# A nanobody at the surface of a colicin D immunity protein domain

Target, a colicin D immunity protein domain-containing protein from Mycobacteriales: MMADGRADVSRMLAVYEPLLRAFVSGELSADNFEAAYLAKFKQDRSQVPGPEFEVLDGLFADVDDYVADAVLRERAGGLDAEQLRDRARAAYTRLYESRPGPGRV

Starting nanobody: QVQLQESGGGLVQPGGSLRLSCAASGRLFSRYSMSWFRQAPGKEREFVATASSTGVRTFYADSVQGRFTVSRDNAKNTVYLQMNSLKPEDTAVYYCAISLLDDYYDIDEYWGQGTQVTVSS

Predicted starting complex, target first:
């Protein structure tokens, strides 16, 4: 039986799907997404290691790199809201949308 | 493009301690995680521990929980595995692996050559 690890991954991914969808769709501002994602990621006990967690962790790093203040961002670097939304959309696609495997059209 | 150097393996008695290091050289992206795996003779490689890219989260296999601690020093691109209360069943080649994440969330994975840990009286 190979299903137990996949069930744990599915439970973890279900925790994040509504938050990511709300941000990608435009329902949440970047500031509200930042606050919610940082809190959820730090408090989540459903996390399991693996490629899916690596995407969620990469998004955590991108959220941490988000800088709302344009003057500060120009001097110190970081992502703006549209860049963060683009990153979240890429993460959402990677985690929740099917991708063709090698050799498929 | 990324090279990994593991060190710190050796022979130790049961109940002893060892500290493994894995230093990454070459270009690293800001988003990377580092993991430890091990492989005992005749067995499949198994997960040991992971330190997330920022260090906010760590994971451990059940068999090492409470005895092993993973930590990282991002200024040196180095991760450590502190192994305490070692048992003969911890005997294995220990490998580090780095996962690099690009802006499209594609993952490139790199592996070291391994370091031998032997726990024997």
């Amino acid at each position: 039986m190979m299903a137990d690890g996949r069930a744990d991954v599915s439970r973890m991914l279900a925790v994040y799907e509504p938050l990511l969808r709300a941000f990608v769709s435009g329902e949440l501002s970047a500031d509200n997404f930042e606050a919610a994602y940082l809190a959820k990621f730090k408090q989540d006990r459903s996390q399991v290691p693996g490629p899916e967690f690596e995407v969620l962790d990469g998004l955590f790093a991108d959220v941490d790199d988000y800088v709302a203040d344009a003057v500060l961002r120009e001097r110190a670097g970081g992502l703006d809201a549209e860049q963060l939304r683009d990153r979240a959309r890429a993460a959402y696609t990677r985690l929740y949308e099917s991708r063709p495997g090698p050799g498929r059209v | 493009q990324v090279q990994l150097q593991e060190s710190g393996g050796g022979l130790v008695q049961p109940g002893g301690s060892l500290r493994l290091s894995c230093a990454a050289s070459g270009r690293l992206f800001s988003r990377y995680s580092m993991s430890w795996f091990r492989q005992a003779p005749g067995k499949e490689r198994e997960f040991v521990a992971t330190a997330s890219s920022t260090g906010v989260r760590t994971f451990y296999a059940d068999s090492v929980q409470g005895r092993f601690t993973v930590s990282r020093d991002n200024a040196k691109n180095t991760v450590y595995l502190q192994m305490n209360s070692l048992k003969p069943e911890d005997t294995a080649v220990y490998y580090c692996a780095i996962s690099l994440l690009d802006d499209y969330y594609d993952i490139d994975e790199y592996w070291g050559q391994g370091t031998q840990v032997t726990v024997s009286s």

The site spans the target's helical Phe41 and Lys42, a loop through Gly50, a helical stretch from Pro51 to Asp62, and another from Arg87 to Arg94. Numbering runs sequentially along each chain, without an antibody scheme. All structures and outcomes here are computed predictions, not measurements. Each design is built on and compared with the working design, the best so far, initially the starting nanobody.

## CDR2 and CDR1

The binder's Ser52, Arg57 and Phe59 all rest on the target's Phe53. Arg57 also hydrogen-bonds to the target's Gln47 and the backbone of Phe41 and Lys42, while Phe59 covers Gln47 to Pro49. Would S52T+R57L+F59A make the binder better?

Probably not; predicted binding is far worse, with no reliable pose. Losing hydrogen bonds and an aromatic ring together may be responsible.

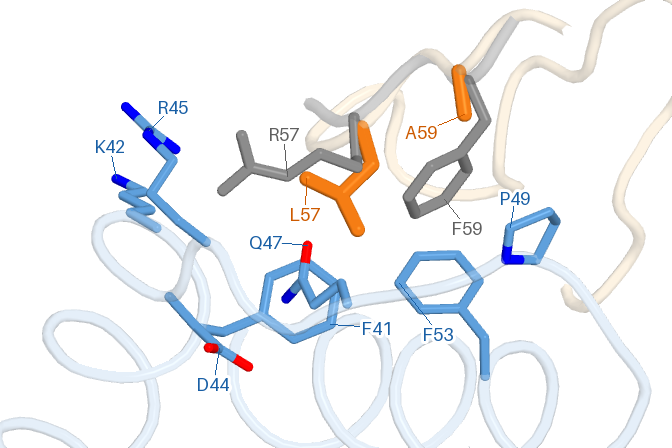
R57L and F59A on the earlier pose near the target's Phe41, Gln47, Pro49 and Phe53, with old side chains gray, new ones orange and target residues blue. Dashes in these pictures mark polar contacts in a single prediction; the discussion ignores those that don't recur across predictions.

The binder's Arg31 lies against the target's Gly58 and forms a salt bridge with Asp62, close to the like-charged Arg87. Does R31L bind about as well as the working design?

No, it is predicted to bind far worse, and its placement is uncertain. Leucine cannot pair with aspartate, which likely outweighs any relief from repulsion.

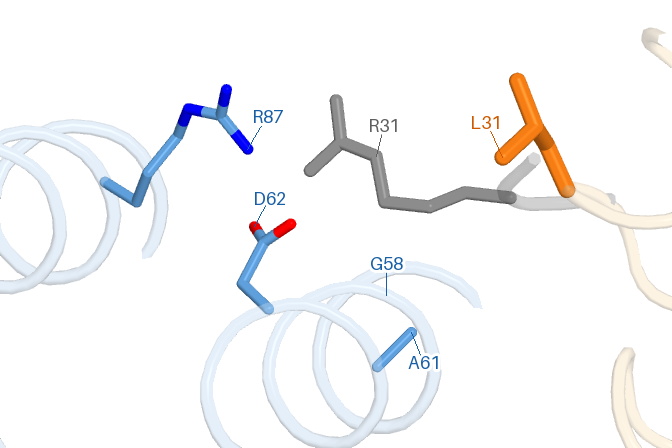
R31L on the earlier pose, near the target's Gly58, Asp62 and Arg87.

## CDR3 and the aromatic contacts

The binder's Tyr104 only grazes the target's Ala90. Is Y104D affinity-enhancing, affinity-reducing or neutral?

Neutral, by prediction, so the working design stays. The aspartate just brushes the target's Ala90 and Arg94, suggesting that this side chain contributes little.

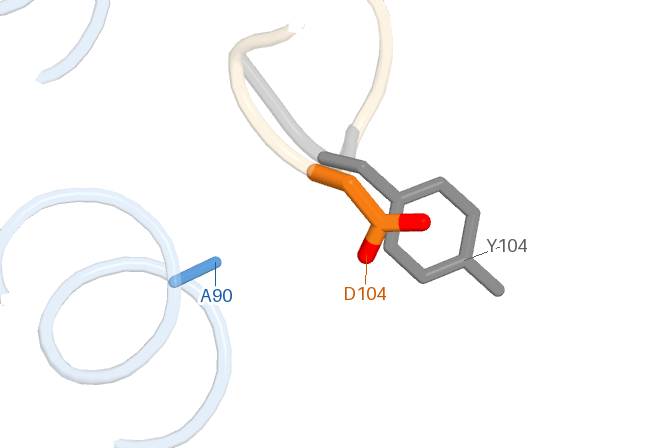
Y104D beside the target's Ala90.

The binder's Phe59 spreads over the target's Gln47, Val48, Pro49 and Phe53. Would F59V improve binding?

Probably not; it looks far worse, and no dependable pose emerges. Valine is hydrophobic too, but presumably too small to cover this patch.

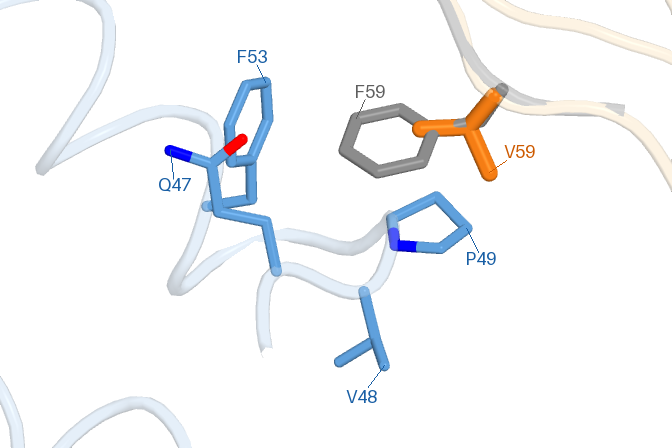
F59V on the earlier pose, by the target's Gln47, Val48, Pro49 and Phe53.

The binder's Asp103 pairs with the target's Arg87, and Tyr104 skims Ala90. Tyr105 nestles among the target's Val55, Gly58, Leu59, Arg87, Ala90, Ala91 and Arg94, hydrogen-bonding to Asp62 and, through its backbone, to Arg94. True or false: D103R+Y104N+Y105L leaves binding about equal?

False; modelled binding is far worse, without a trustworthy pose. Facing arginine with arginine and removing a well-seated ring are both plausible causes.

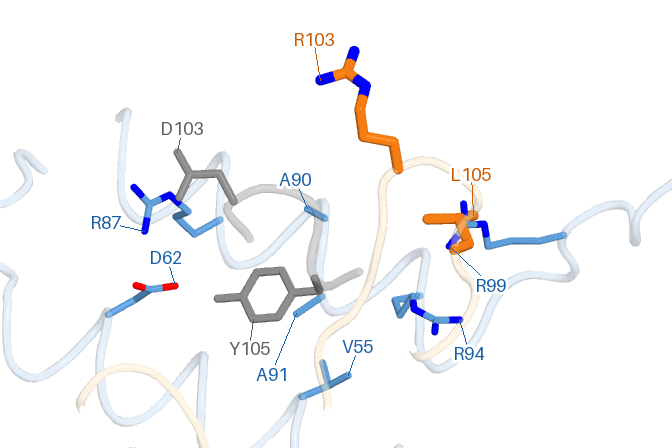
Y105L and D103R on the earlier pose, near the target's Val55, Asp62 and Arg87.

The binder's Ser52 touches the target's Phe53, Arg57 bonds to Phe41, Lys42 and Gln47, and Asp103 pairs with Arg87. Does S52Y+R57F+D103Q raise affinity, lower it or neither?

It lowers predicted affinity. Tyr52 reaches the target's Phe53, Glu54 and Asp57, but Phe57 keeps only Phe53 and Gln103 merely brushes Ala90. The binder's Val56 also leaves the target's Phe41, and Ser99 loses its bond to Glu54. Added packing apparently cannot repay the lost polar contacts.

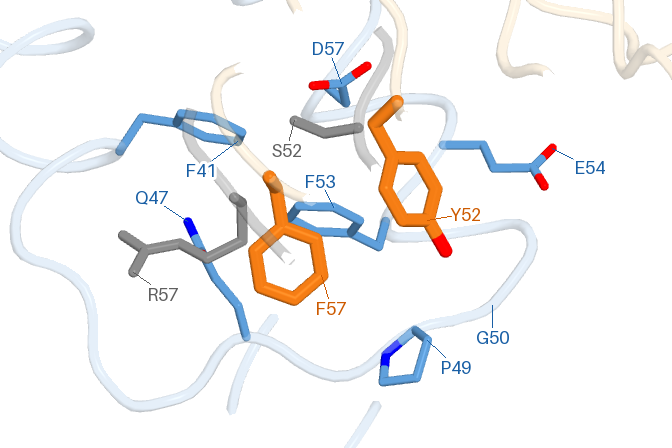
R57F and S52Y near the target's Gln47, Phe53, Glu54 and Asp57.

The binder's Ser53 hydrogen-bonds to the target's Asp57, Tyr105 sits between the helices bearing Leu59 and Ala90, and Asp106 grazes Arg94. Would S53Q+Y105R+D106A help?

Probably not; it looks far worse and has no convincing placement. One possible reason is that Arg105 brings positive charge into a partly hydrophobic pocket bordered by target arginines.

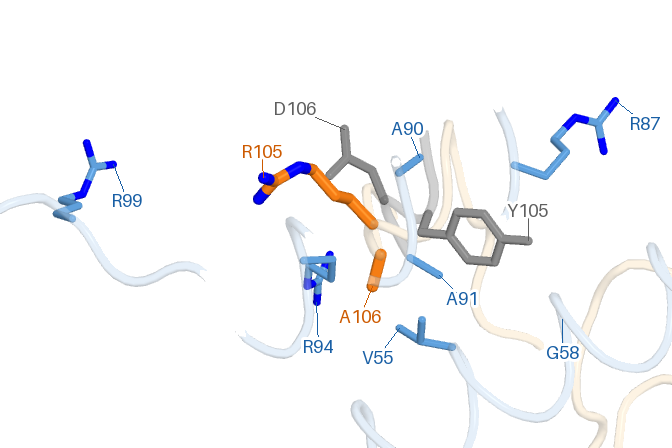
Y105R and D106A near the target's Val55, Arg87, Ala90 and Arg94.

## CDR2 beside the target's Phe41, Asp57 and Phe60

The binder's Val56 leans on the target's Phe41 and Phe60. True or false: V56L and the working design bind about equally?

False; the variant is predicted to bind better and becomes the working design. Leucine meets the same rings, and its extra reach probably fills the space against them more snugly.

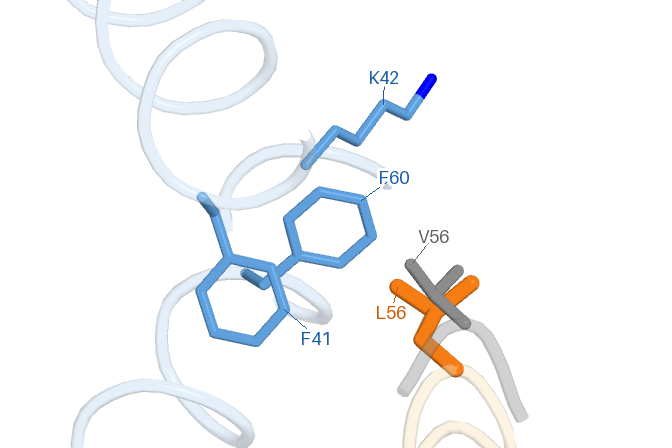
V56L with the target's Phe41, Lys42 and Phe60.

In this working design, the binder's Ser53 and Thr54 both hydrogen-bond to the target's Asp57, and Thr54 touches Ala61. Arg57 still bonds to the target's Phe41, Lys42 and Gln47. Is S53N+T54N+R57F enhancing, reducing or neutral for affinity?

Strongly reducing, as computed, with no settled pose. Asparagines may not reproduce the geometry of the short hydroxyl side chains, and phenylalanine cannot replace arginine's hydrogen bonds.

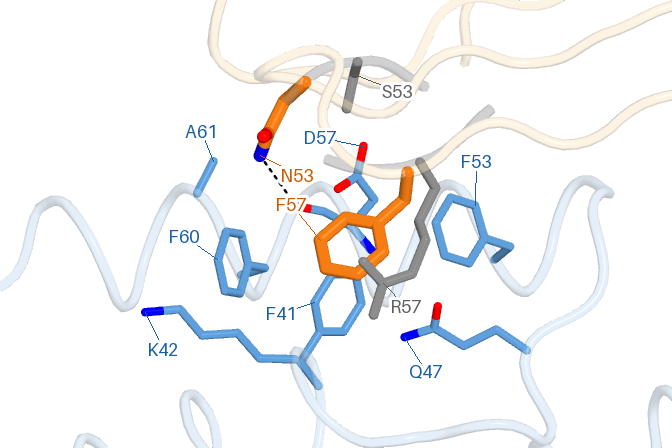
R57F and S53N near the target's Phe41, Gln47, Phe53 and Asp57.

The binder's Thr54 bonds to the target's Asp57, Phe59 covers the loop around Pro49, and Asp103 pairs with Arg87. Would T54I+F59A+D103V make a better binder?

Probably not; the prediction is far worse, and the pose is unresolved. A hydroxyl, a ring and a charge vanish together, and any could account for the drop.

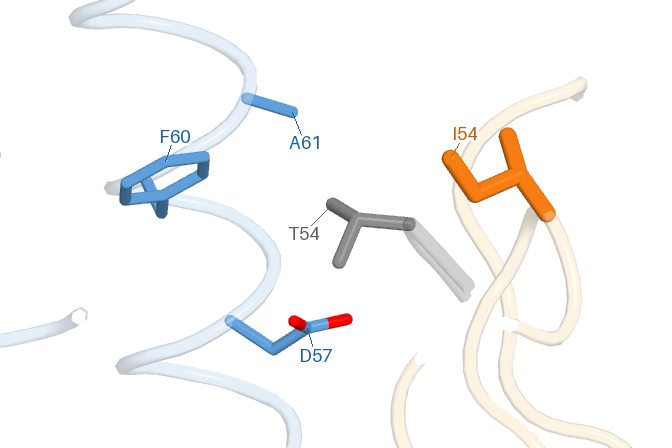
T54I on the earlier pose, beside the target's Asp57, Phe60 and Ala61.

## CDR1 and CDR3 along the helices

The binder's Ser33 hydrogen-bonds to the target's Glu54, Tyr104 skims Ala90, and Ile107 rests on Pro51. Does S33K+Y104I+I107W bind about as well as the working design?

No; it is expected to bind far worse and cannot be placed reliably. Position 104 has already tolerated aspartate, so crowding by lysine or tryptophan seems the likelier explanation.

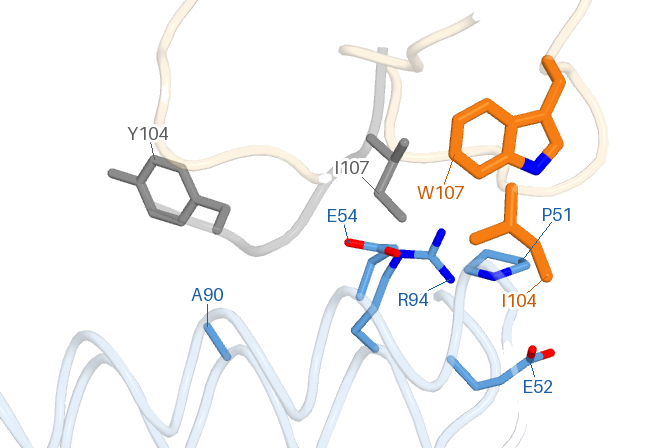
I107W and Y104I on the earlier pose, near the target's Pro51, Glu54 and Ala90.

The binder's Arg31 now only brushes the target's Ala61 and Asp62. Ser52 touches the target's Phe53, and Asp106 grazes Arg94. How would you classify R31V+S52G+D106N: enhancing, reducing or neutral?

It sharply reduces predicted affinity, leaving no credible pose. These modest contacts do not explain so large a loss, although it echoes the earlier replacement of Arg31.

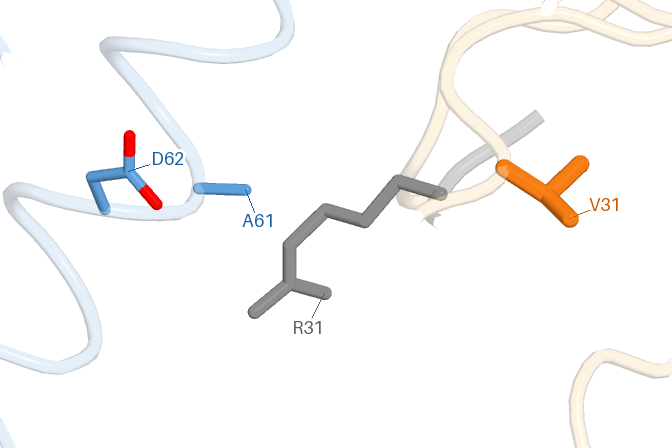
R31V beside the target's Ala61 and Asp62.

The binder's Thr54 bonds to the target's Asp57, Tyr104 skims Ala90, and Tyr105 bonds to Asp62 from its pocket. Would T54V+Y104F+Y105F strengthen binding?

Probably not; it looks worse. Phe105 keeps the pocket packing but loses the target's Asp62, Val54 touches Phe60 and Ala61 without bonding to Asp57, and Phe104 grazes Arg94. The binder's Asp103 also stops packing against the target's Arg87. Shapes change little, so the missing hydroxyls at 54 and 105 are likely causes.

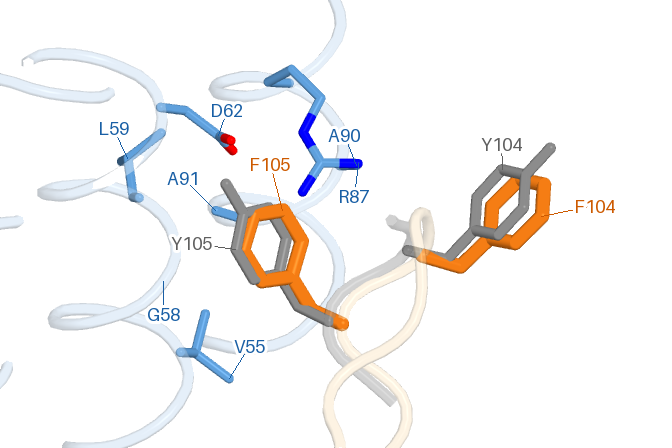
Y105F and Y104F near the target's Leu59, Asp62, Arg87 and Ala90.

The binder's Ser99 has no lasting target contact in the working design. True or false: S99R binds about equally?

False; predicted binding is worse. Arg99 gains a salt bridge with the target's Glu54, but the binder's Phe47 leaves the target's Pro49, and its Thr54 shifts its packing from the target's Asp57 to Phe60. The long side chain may nudge the interface out of register.

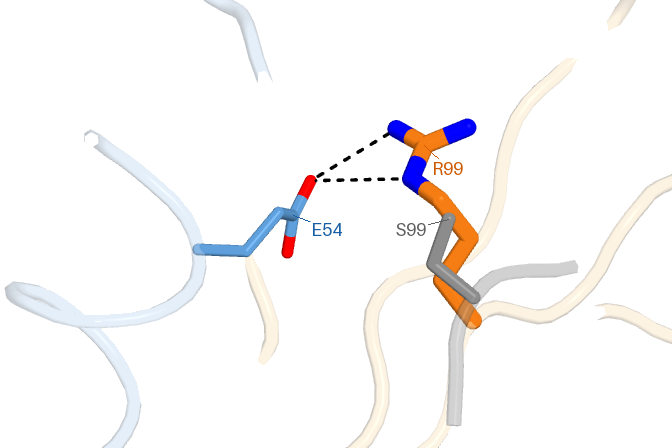
S99R beside the target's Glu54.

Neither Phe29 nor Ser99 of the binder touches the target steadily, while Ser53 bonds to the target's Asp57 through side chain and backbone. Is F29P+S53D+S99R affinity-enhancing, affinity-reducing or neutral?

Enhancing, by prediction, and it becomes the working design. Pro29 makes no steady contact, Arg99 lies against the target's Glu54, and Asp53 keeps only its backbone bond to the like-charged Asp57. The binder's Arg31 gains a hydrogen bond to the target's Gly58 backbone.

Since S99R alone does worse, the gain appears to need one or both companion changes. They may reshape the loops, but the contacts do not settle this.

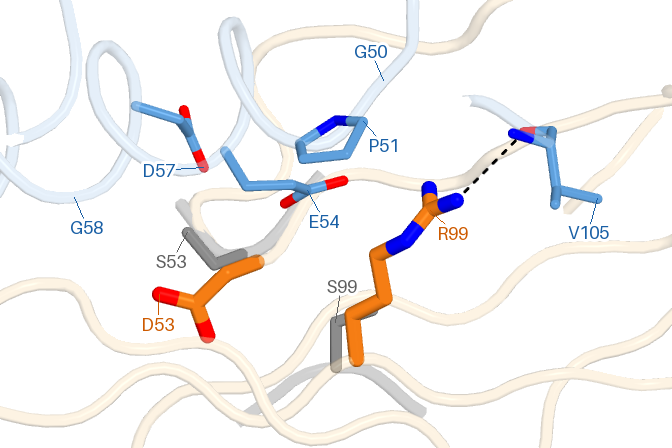
S53D and S99R near the target's Pro51, Glu54, Asp57 and Gly58.

## The flanks of the site

The binder's Arg57 bonds to the target's Phe41, Lys42 and Gln47, Phe59 covers Pro49 and Phe53, and Tyr105 fills its pocket beside Asp62. Would R57Y+F59P+Y105Q improve the binder?

Probably not; it looks far worse, and its position on the target is doubtful. Altering extensive contacts on both flanks likely leaves too little to hold it.

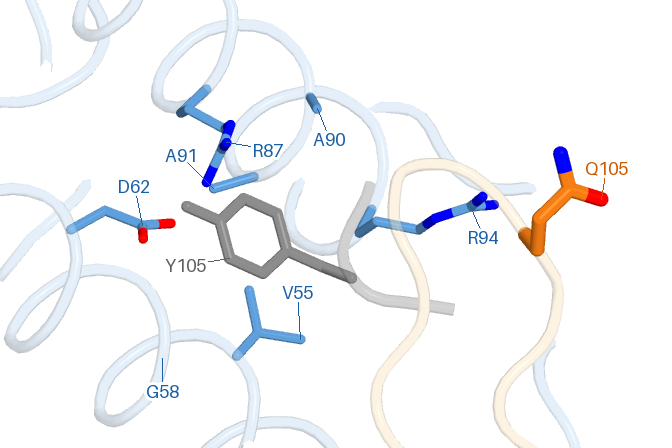
Y105Q on the earlier pose, among the target's Val55, Asp62, Arg87 and Ala90.

The binder's Arg31 engages the target's Gly58 and Asp62, Leu56 meets Phe41 and Phe60, and Phe59 covers the loop around Pro49. Does R31Y+L56F+F59G bind about as well as the working design?

No, computed binding is far worse, with no secure pose. Losing Arg31 or Phe59 is costly even singly, so this says little about phenylalanine at 56.

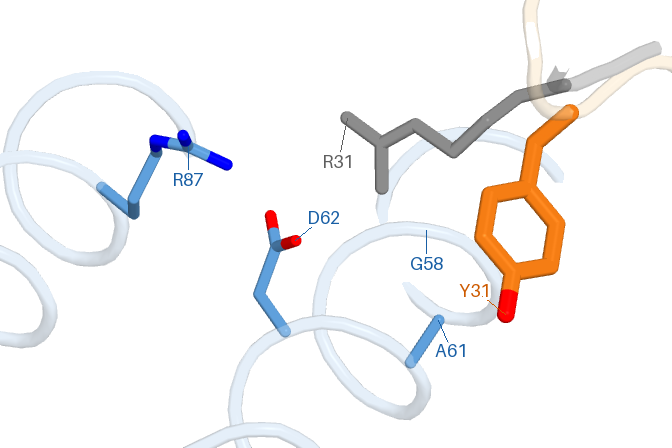
R31Y on the earlier pose, near the target's Gly58, Asp62 and Arg87.

## The whole interface

The best design carries F29P+S53D+V56L+S99R. It is predicted to bind far better than the starting nanobody, with moderate confidence in the modelled interface.

Final sequence: QVQLQESGGGLVQPGGSLRLSCAASGRLPSRYSMSWFRQAPGKEREFVATASDTGLRTFYADSVQGRFTVSRDNAKNTVYLQMNSLKPEDTAVYYCAIRLLDDYYDIDEYWGQGTQVTVSS

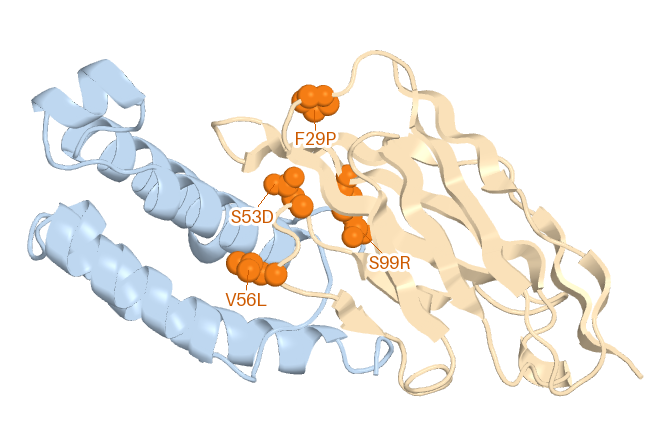
The final complex, with the target pale blue, the binder pale orange and side chains that differ from the start as orange spheres.

The predictions favor a binder that combines hydrophobic coverage with well-placed polar groups. Single changes give the clearest guidance: a broad ring at binder position 59 over the target's Pro49 and Phe53, leucine over valine at 56 against Phe41 and Phe60, and arginine at 31 near Asp62. Position 104 seems more forgiving.

Combined changes suggest, less firmly, keeping the binder's Arg57 for the target's Gln47 and nearby backbone, Thr54 for Asp57, Asp103 for Arg87, and Tyr105 for the pocket between the helices and its bond to Asp62.

The predictions disfavor shrinking the rings at 59 and 105, trading bonded polar groups for hydrophobic ones, and perhaps adding bulk at 33 or 107. A new salt bridge is no guarantee of improvement: arginine at 99 is favored only in the company of Pro29 and Asp53.